Researcher: Which surface of the target does the binder cover?

Modeller: It covers strands, adjoining loops and the edge of a helix on a phage tail tube protein from Acetobacteraceae. Exposed hydrophobic side chains lie among acidic and basic ones, and the 88-residue minibinder lays two helices across them. All structures and outcomes here are predicted, not measured.

Researcher: The target sequence is: MSGSMQRLGGRFWIWIDGIQFPVVSQPTYGVATTKKTLLKGLDGIHGYAEEPVPGFIAVTLRDTADVSMSEFDRMTDVSVSAQLANGKRVSGNNMVCVETVEVDATEGTFSVRFEGEDVTDQ

The starting binder is: NNPAIIALYRRHQRAQRPDMQQVVRLQQQLAAAQGNPAARAQIEQQINAAEIRMQRLYRRFKRERRRELRRQARLRLRRRRRRRRHHQ

This is the structural model for those sequences.
């Protein structure tokens, strides 16, 4: 997303599965990374093991007429791209929506959480 | 609960998916290109081009969705008029 599109009207934007949502608050995220554990033997270091630590992107959105909130439960391989208030971009491919919670039915806000191995910031 | 709208959404998802995936990959490449301003500028141009296509496709989806909702509303009105005539 271009910076101009993400700042239009003073609101921050998120693209989820081809739909653009205005966000109610700044998203939170954890980047994908690896956990390394040293492998030791009697004669010294033999190497290390690596385990992937999945990333996440979590956000509170305002409902839009373009997609039903129930569609989020079906998002099992989607791309997410967001710009944070500090100008940083957070994105991920092949993400799964693992949680959807209605926050305020009167204002039409809801919270979603995406998890995936391909979460990065820039 | 609206099969025609769901079908439009699914078609839009499929059409938009390549550009969405490419934007994410290009943003990862920006991180790898620190210290290379020319490469970063080229990558940013590609991101901008993809986002322009994404906005165009998204506007098309919104138009198609609106058109379909209007069509359904007109059909519901015709059905209500037929029901009233049969009850009189």
């Amino acid at each position: 997303m271009s910076g101009s599109m993400q700042r239009l009207g003073g609101r921050f934007w998120i693209w989820i599965d081809g739909i653009q949502f205005p966000v109610v608050s700044q998203p939170t995220y954890g980047v994908a990374t690896t956990k390394k554990t040293l492998l030791k033997g009697l004669d010294g270091i033999h190497g290390y093991a690596e385990e992937p630590v999945p990333g996440f992107i979590a956000v509170t959105l305002r409902d839009t007429a373009d997609v039903s909130m129930s569609e989020f439960d079906r998002m099992t391989d989607v791309s997410v791209s967001a710009q944070l208030a500090n100008g940083k971009r957070v994105s991920g491919n092949n993400m799964v929506c693992v949680e959807t919670v209605e926050v305020d039915a009167t204002e039409g806000t809801f919270s979603v959480r995406f998890e995936g191995e391909d979460v990065t910031d820039q | 609960n609206n099969p025609a709208i769901i079908a439009l959404y699914r078609r839009h998802q499929r059409a938009q998916r390549p550009d969405m995936q490419q934007v994410v990959r290009l943003q990862q490449q920006l991180a790898a290109a620190q210290g290379n301003p020319a490469a970063r500028a080229q990558i940013e141009q590609q991101i901008n081009a993809a986002e322009i296509r994404m906005q165009r496709l998204y506007r098309r989806f919104k138009r198609e969705r609106r058109r379909e909702l209007r069509r359904q509303a007109r059909l519901r009105l015709r059905r209500r008029r037929r029901r009233r005539r049969h009850h009189q």

The first step mutates the binder with p.Gln27Asp/p.Leu69Met. What happens?

Modeller: It ranks higher and becomes the parent sequence, the design that later mutations build on. In helix 1, Gln27 hydrogen-bonds to target Ser81 and Ser91 and rests against Arg89. Asp27 keeps the Ser91 bond and forms a salt bridge with Arg89. That charge pairing probably explains the gain, since position 69 makes no lasting target contact.

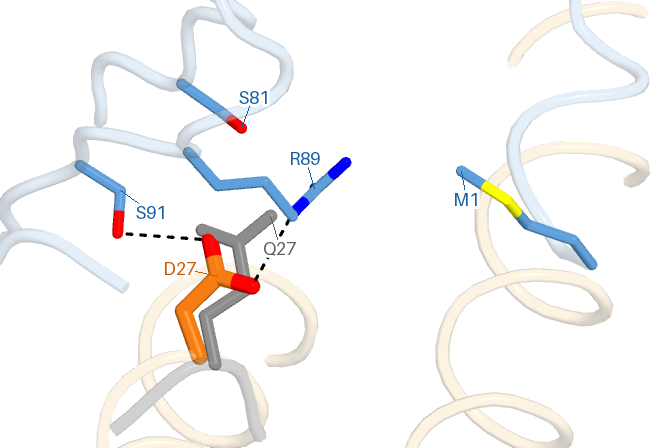
Binder p.Gln27Asp near target Ser81, Arg89 and Ser91, with the old side chain gray, the new one orange and target residues blue. Only one of the repeated predictions is pictured each time, with dashes for its possible hydrogen bonds; the text goes by what most predictions agree on, which may be fewer bonds.

Researcher: What about p.Gln13Ile/p.Arg65Ala?

Modeller: Computed binding goes down, so the parent sequence stays. Ile13 lies against target Asp17, Gly18 and Ile19 but cannot make glutamine's hydrogen bond to Asp17. In helix 2, removing Arg65 costs a bond to the backbone of target Ala65 and contact with Asp66. Either loss could matter.

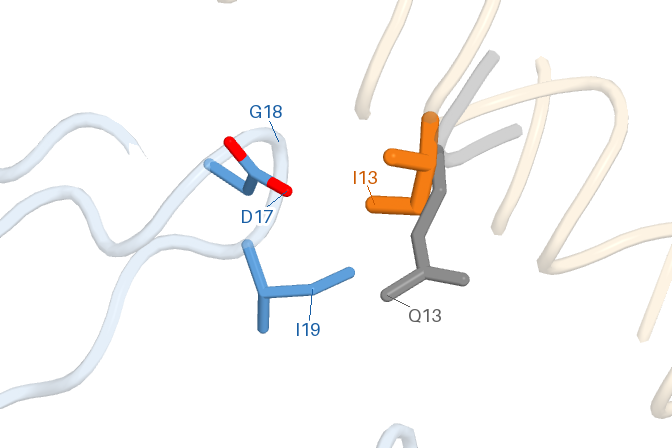
Binder p.Gln13Ile beside target Asp17, Gly18 and Ile19.

Researcher: And p.Val24Thr/p.Tyr58Asn?

Modeller: That ranks far lower, and the binder cannot be placed reliably. In the parent sequence, Val24 sits against target Ser91, Gly92 and Asn93, while Tyr58 in helix 2 covers target Trp15, Ile19 and Gln20. Both mutations reduce nonpolar surface, but this step cannot separate their effects.

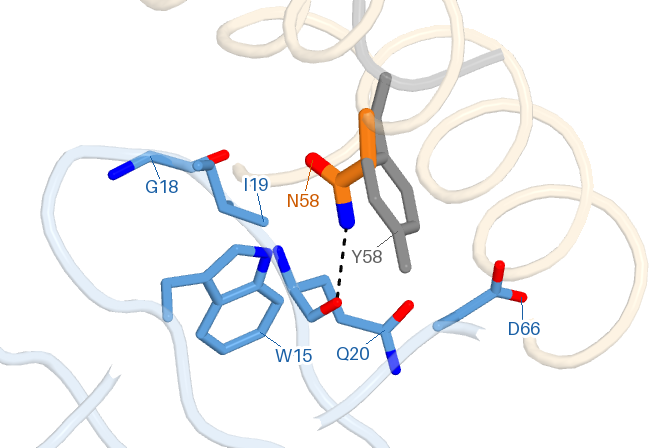
Binder p.Tyr58Asn with target Trp15, Ile19, Gln20 and Asp66.

Researcher: How does p.Ile47Ser/p.Met54Tyr fare in helix 2?

Modeller: The modelled interface deteriorates sharply. Ser47 loses a glancing contact with target Arg89. Tyr54 still meets target Trp15, as methionine does, but binder Gln55 loses its hydrogen bond to target Gln20. The rigid ring may fit less well than a flexible chain, or serine may destabilize the helix.

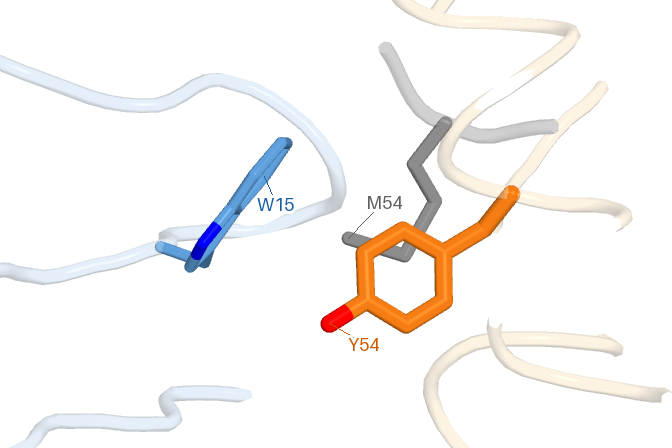
Binder p.Met54Tyr next to target Trp15.

Researcher: What follows from p.Met20Thr/p.Glu51Pro?

Modeller: Computed binding drops steeply, with no dependable arrangement of the complex. Met20 normally touches target Trp15, Gly18 and Ser79, and Glu51 forms a salt bridge with target Arg89. Proline removes that charge and tends to break helices, a plausible cause, though threonine may contribute.

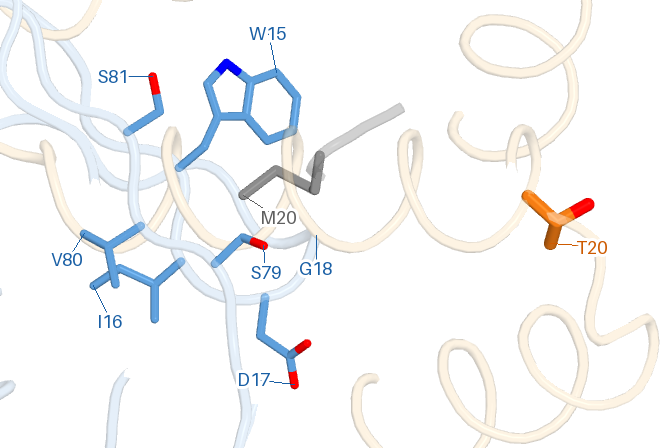
Binder p.Met20Thr, overlaid on the parent sequence's pose, near target Trp15, Gly18 and Ser79.

Researcher: What does p.Tyr9Phe/p.Met20Ala do?

Modeller: The modelled interaction gets weaker. Phe9 retains tyrosine's contacts with target Ile19, Val67 and Glu71. Ala20 touches target Asp17 but gives up Trp15, Gly18 and Ser79. Alanine may be too small here, although the missing tyrosine hydroxyl could also count.

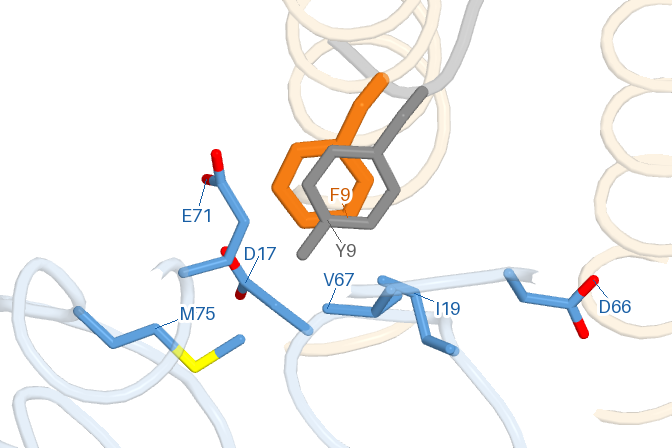
Binder p.Tyr9Phe among target Ile19, Val67 and Glu71.

Researcher: And p.Gln13Arg/p.Met20Asn?

Modeller: The modelled interface improves, and both mutations join the parent sequence. Arg13 turns a hydrogen bond with target Asp17 into a salt bridge and also bonds to the backbone of target Thr76. Asn20 only grazes the surface and loses methionine's contact with target Trp15. A positive charge beside this acidic loop seems the likelier benefit, but it isn't isolated.

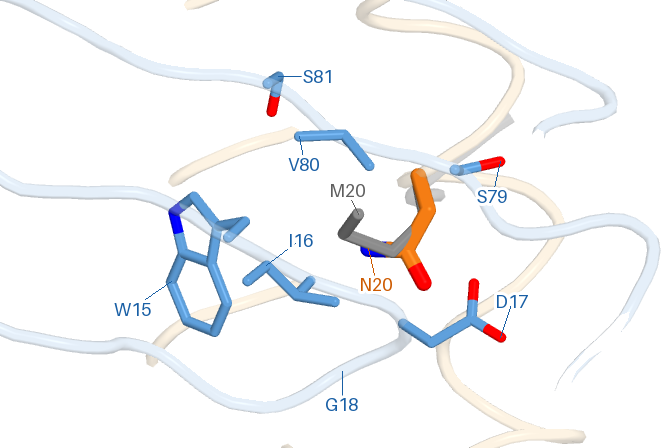
Binder p.Met20Asn with target Trp15, Asp17, Gly18 and Ser79.

Researcher: Where does p.Leu30Arg/p.Gln55Asn land?

Modeller: It ranks about the same and isn't kept. Arg30 replaces leucine's packing against target Gln122 with a hydrogen bond to its backbone. The shorter Asn55 still touches target Trp15 but loses the bond to Gln20. These changes may offset each other.

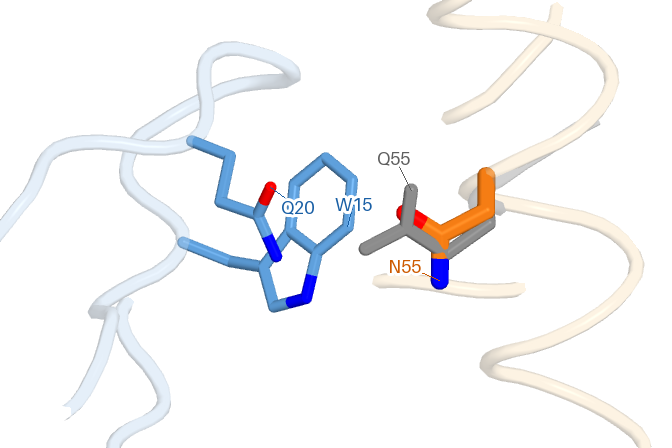
Binder p.Gln55Asn beside target Trp15 and Gln20.

Researcher: What comes of p.Ile47Glu/p.Arg65Trp?

Modeller: The modelled interaction gets much weaker. Glu47, like isoleucine, only brushes target Arg89. Trp65 leans on target Ala65 without arginine's hydrogen bond to that backbone. The binder shifts, and its Arg10 loses a salt bridge to target Glu71, suggesting that changes in helix 2 can disturb helix 1.

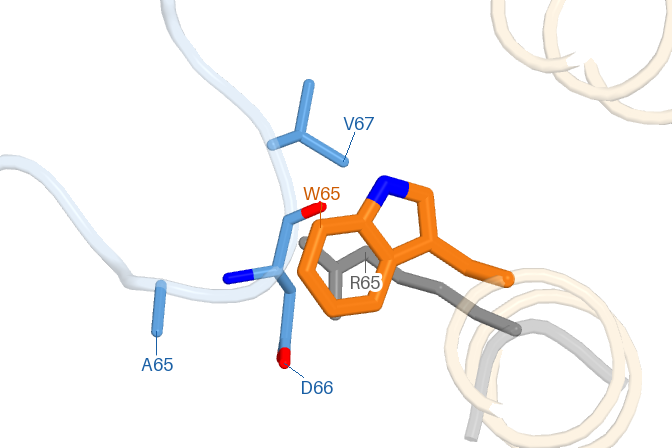
Binder p.Arg65Trp near target Ala65, Asp66 and Val67.

Researcher: How about p.Arg13Met/p.Val24Ile?

Modeller: It ranks far lower, and its placement is too uncertain to read contacts. Methionine cannot preserve the salt bridge to target Asp17, and isoleucine may crowd the spot where valine meets target Ser91, Gly92 and Asn93.

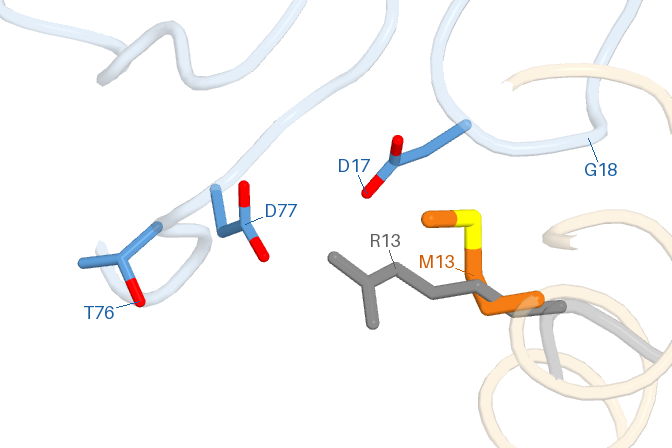
Binder p.Arg13Met, overlaid on the parent sequence's pose, near target Asp17, Thr76 and Asp77.

Researcher: And the neighboring pair p.Val23Ile/p.Val24Ala?

Modeller: Computed binding goes down heavily, and no trustworthy pose emerges. Val23 only skims target Ser81 and Arg89, whereas Val24 lies against the stretch around target Gly92. Polar, larger and smaller replacements for Val24 all accompany large losses, which suggests a close fit, though each comes with another mutation.

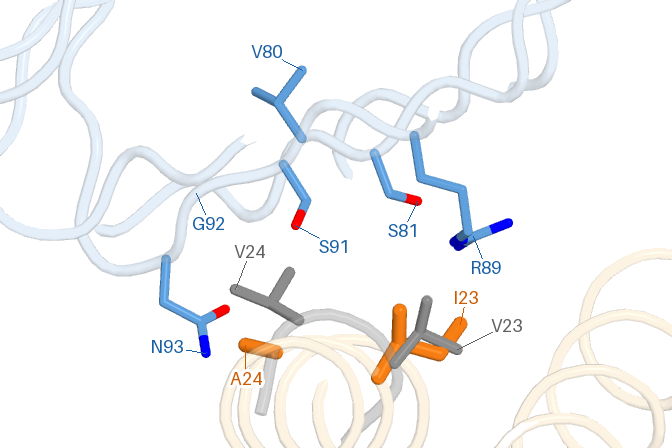
Binder p.Val23Ile/p.Val24Ala, overlaid on the parent sequence's pose, near target Ser81, Arg89, Ser91, Gly92 and Asn93.

Researcher: What happens with p.Tyr58Asn/p.Phe61Tyr?

Modeller: Computed binding goes up, making this the parent sequence. Asn58 gives up tyrosine's contact with target Ile19 and its bond to Asp66, but stays against Trp15 and Gln20 and bonds to the Gln20 backbone. Tyr61 keeps an aromatic ring on target Ile19, and binder Tyr9 gains target Phe21 and Glu71. The earlier loss with Asn58 may therefore reflect Thr24 or the different surrounding sequence.

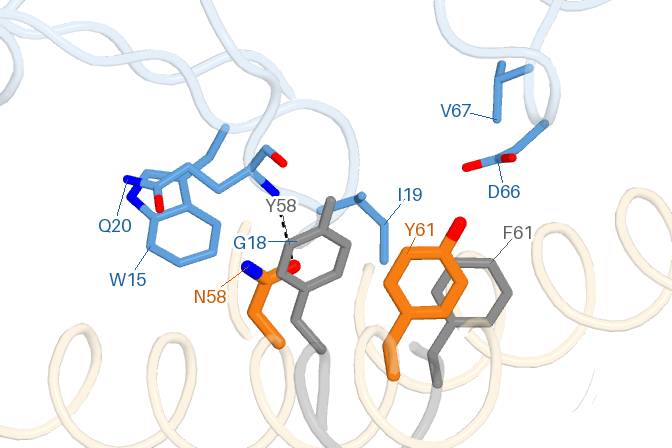
Binder p.Tyr58Asn/p.Phe61Tyr with target Trp15, Ile19, Gln20 and Asp66.

Researcher: What does p.Ile6Leu/p.Arg66Asn give?

Modeller: The modelled interaction is essentially unchanged, so the parent sequence stands. Leu6 sits more fully against target Glu71 than isoleucine does, while binder position 66 has no stable contact either way. Binder Arg13 gains a salt bridge to Glu71, yet the added contacts bring no evident benefit.

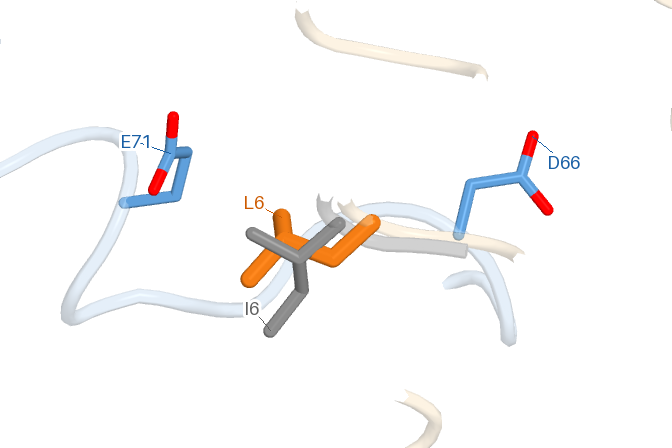
Binder p.Ile6Leu beside target Asp66 and Glu71.

Researcher: And p.Gln21Arg/p.Lys62Met?

Modeller: The modelled interface deteriorates greatly. Gln21 touches target Asn93 and bonds to it through the binder backbone, while Arg21 makes only faint contacts. Lys62 grazes target Gln20, whereas Met62 settles against target Asp66. The binder moves, and its Arg10 loses the bridge to target Glu71. Either mutation could be responsible.

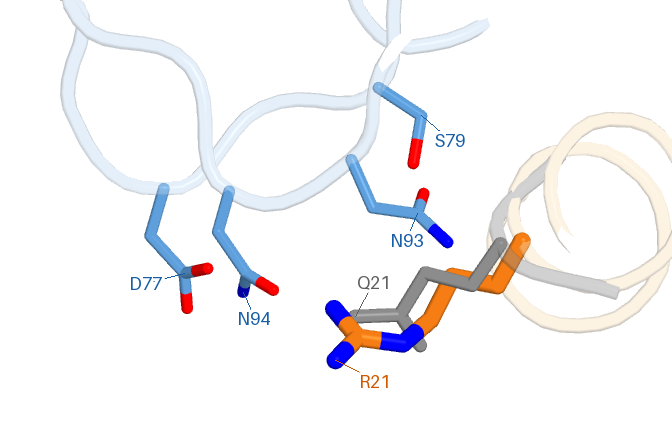
Binder p.Gln21Arg near target Asp77, Ser79, Asn93 and Asn94.

Researcher: How does p.Arg10Tyr/p.Arg13Gln compare?

Modeller: It ranks lower, with a shifted pose. Tyr10 rests against target Arg74, removing a pairing of like charges but also the salt bridge to target Glu71. Gln13 reduces the bridge with target Asp17 to a hydrogen bond. The lost attraction apparently outweighs any relief from repulsion.

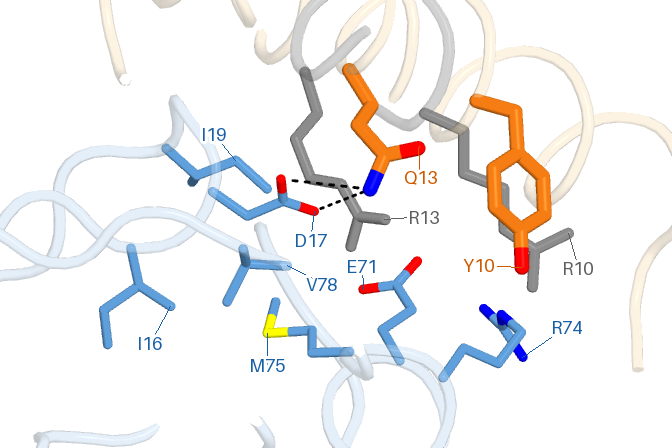
Binder p.Arg10Tyr/p.Arg13Gln with target Asp17, Glu71, Arg74 and Met75.

Researcher: What about p.Lys62Met/p.Arg66Asn?

Modeller: The modelled interaction becomes far weaker, leaving the binder's position unresolved. Lys62 scarcely reaches target Gln20 and Arg66 has no lasting partner, so contacts don't explain it. Removing positive charge near an acidic surface might contribute.

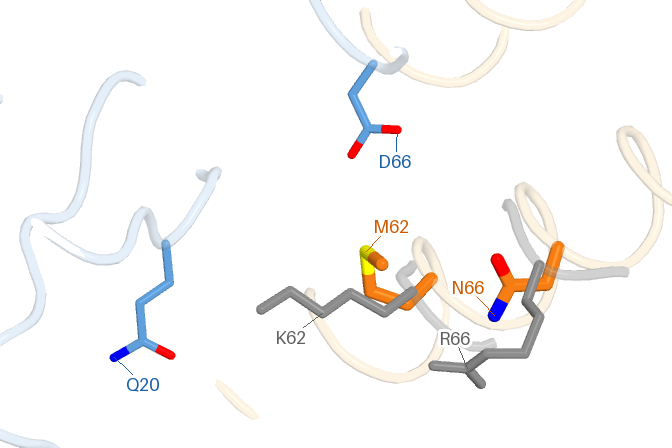
Binder p.Lys62Met/p.Arg66Asn, overlaid on the parent sequence's pose, near target Gln20 and Asp66.

Researcher: And p.Ile5Phe/p.Lys62Met?

Modeller: This step ranks far lower. Phe5 loses isoleucine's contact with target Asp66, which Met62 now touches, and binder Tyr9 parts from target Phe21, Val67 and Glu71. Every variant carrying Met62 falls sharply, so lysine probably matters more than its slight contact suggests.

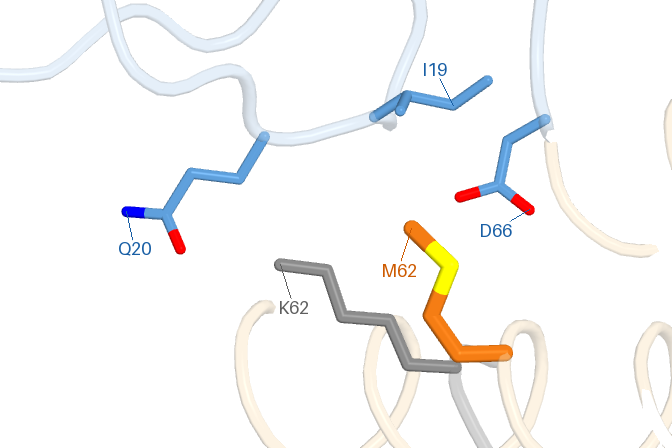
Binder p.Lys62Met beside target Ile19, Gln20 and Asp66.

Researcher: What is the result of p.Gln16Ala/p.Gln21Arg?

Modeller: Computed binding holds about level, and the parent sequence is retained. Ala16 still touches target Gly18 but loses the hydrogen bond to its backbone. Arg21 keeps the contacts with target Asn93 and adds a salt bridge to target Asp77, while binder Arg17 loses its packing there. Arg21 thus looks tolerable, pointing to Met62 in their earlier pairing.

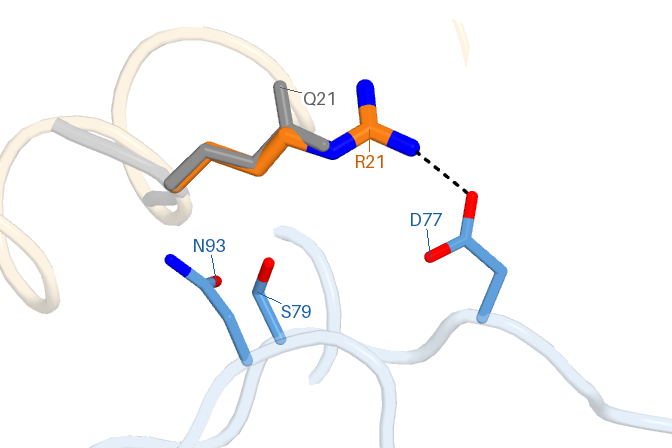
Binder p.Gln21Arg with target Asp77, Ser79 and Asn93.

Researcher: Which design is best overall?

Modeller: The one carrying p.Gln13Arg/p.Met20Asn/p.Gln27Asp/p.Tyr58Asn/p.Phe61Tyr/p.Leu69Met. It ranks far higher than the start, with a confidently predicted interface.

Its sequence is: NNPAIIALYRRHRRAQRPDNQQVVRLDQQLAAAQGNPAARAQIEQQINAAEIRMQRLNRRYKRERRREMRRQARLRLRRRRRRRRHHQ

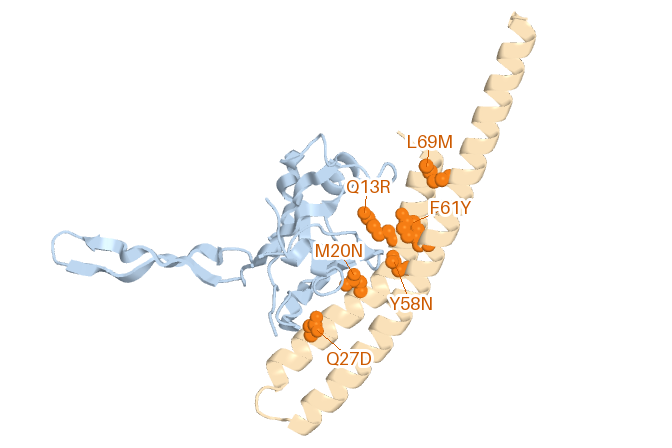
The final complex, with the target pale blue, the binder pale orange and side chains that differ from the start as orange spheres.

Researcher: What does this target want from a binder?

Modeller: The predictions favor complementary charges around closely fitted nonpolar contacts. Binder Arg10, Arg13, Arg17 and Arg65 meet the acidic surface formed by target Glu71, Asp17, Asp77 and Asp66, while binder Asp27 and Glu51 pair with target Arg89.

For packing, they favor aromatic rings at binder positions 9 and 61 against target Ile19, methionine at 54 against target Trp15, and valine at 24 over target Gly92. Asparagine suits binder positions 20 and 58, where the final model shows hydrogen bonds to the target backbone.

They argue against replacing binder Val24, putting methionine at 62 or proline at 51, and removing the arginines at 13 and 65. Because the mutations come in pairs, each of these preferences remains an inference.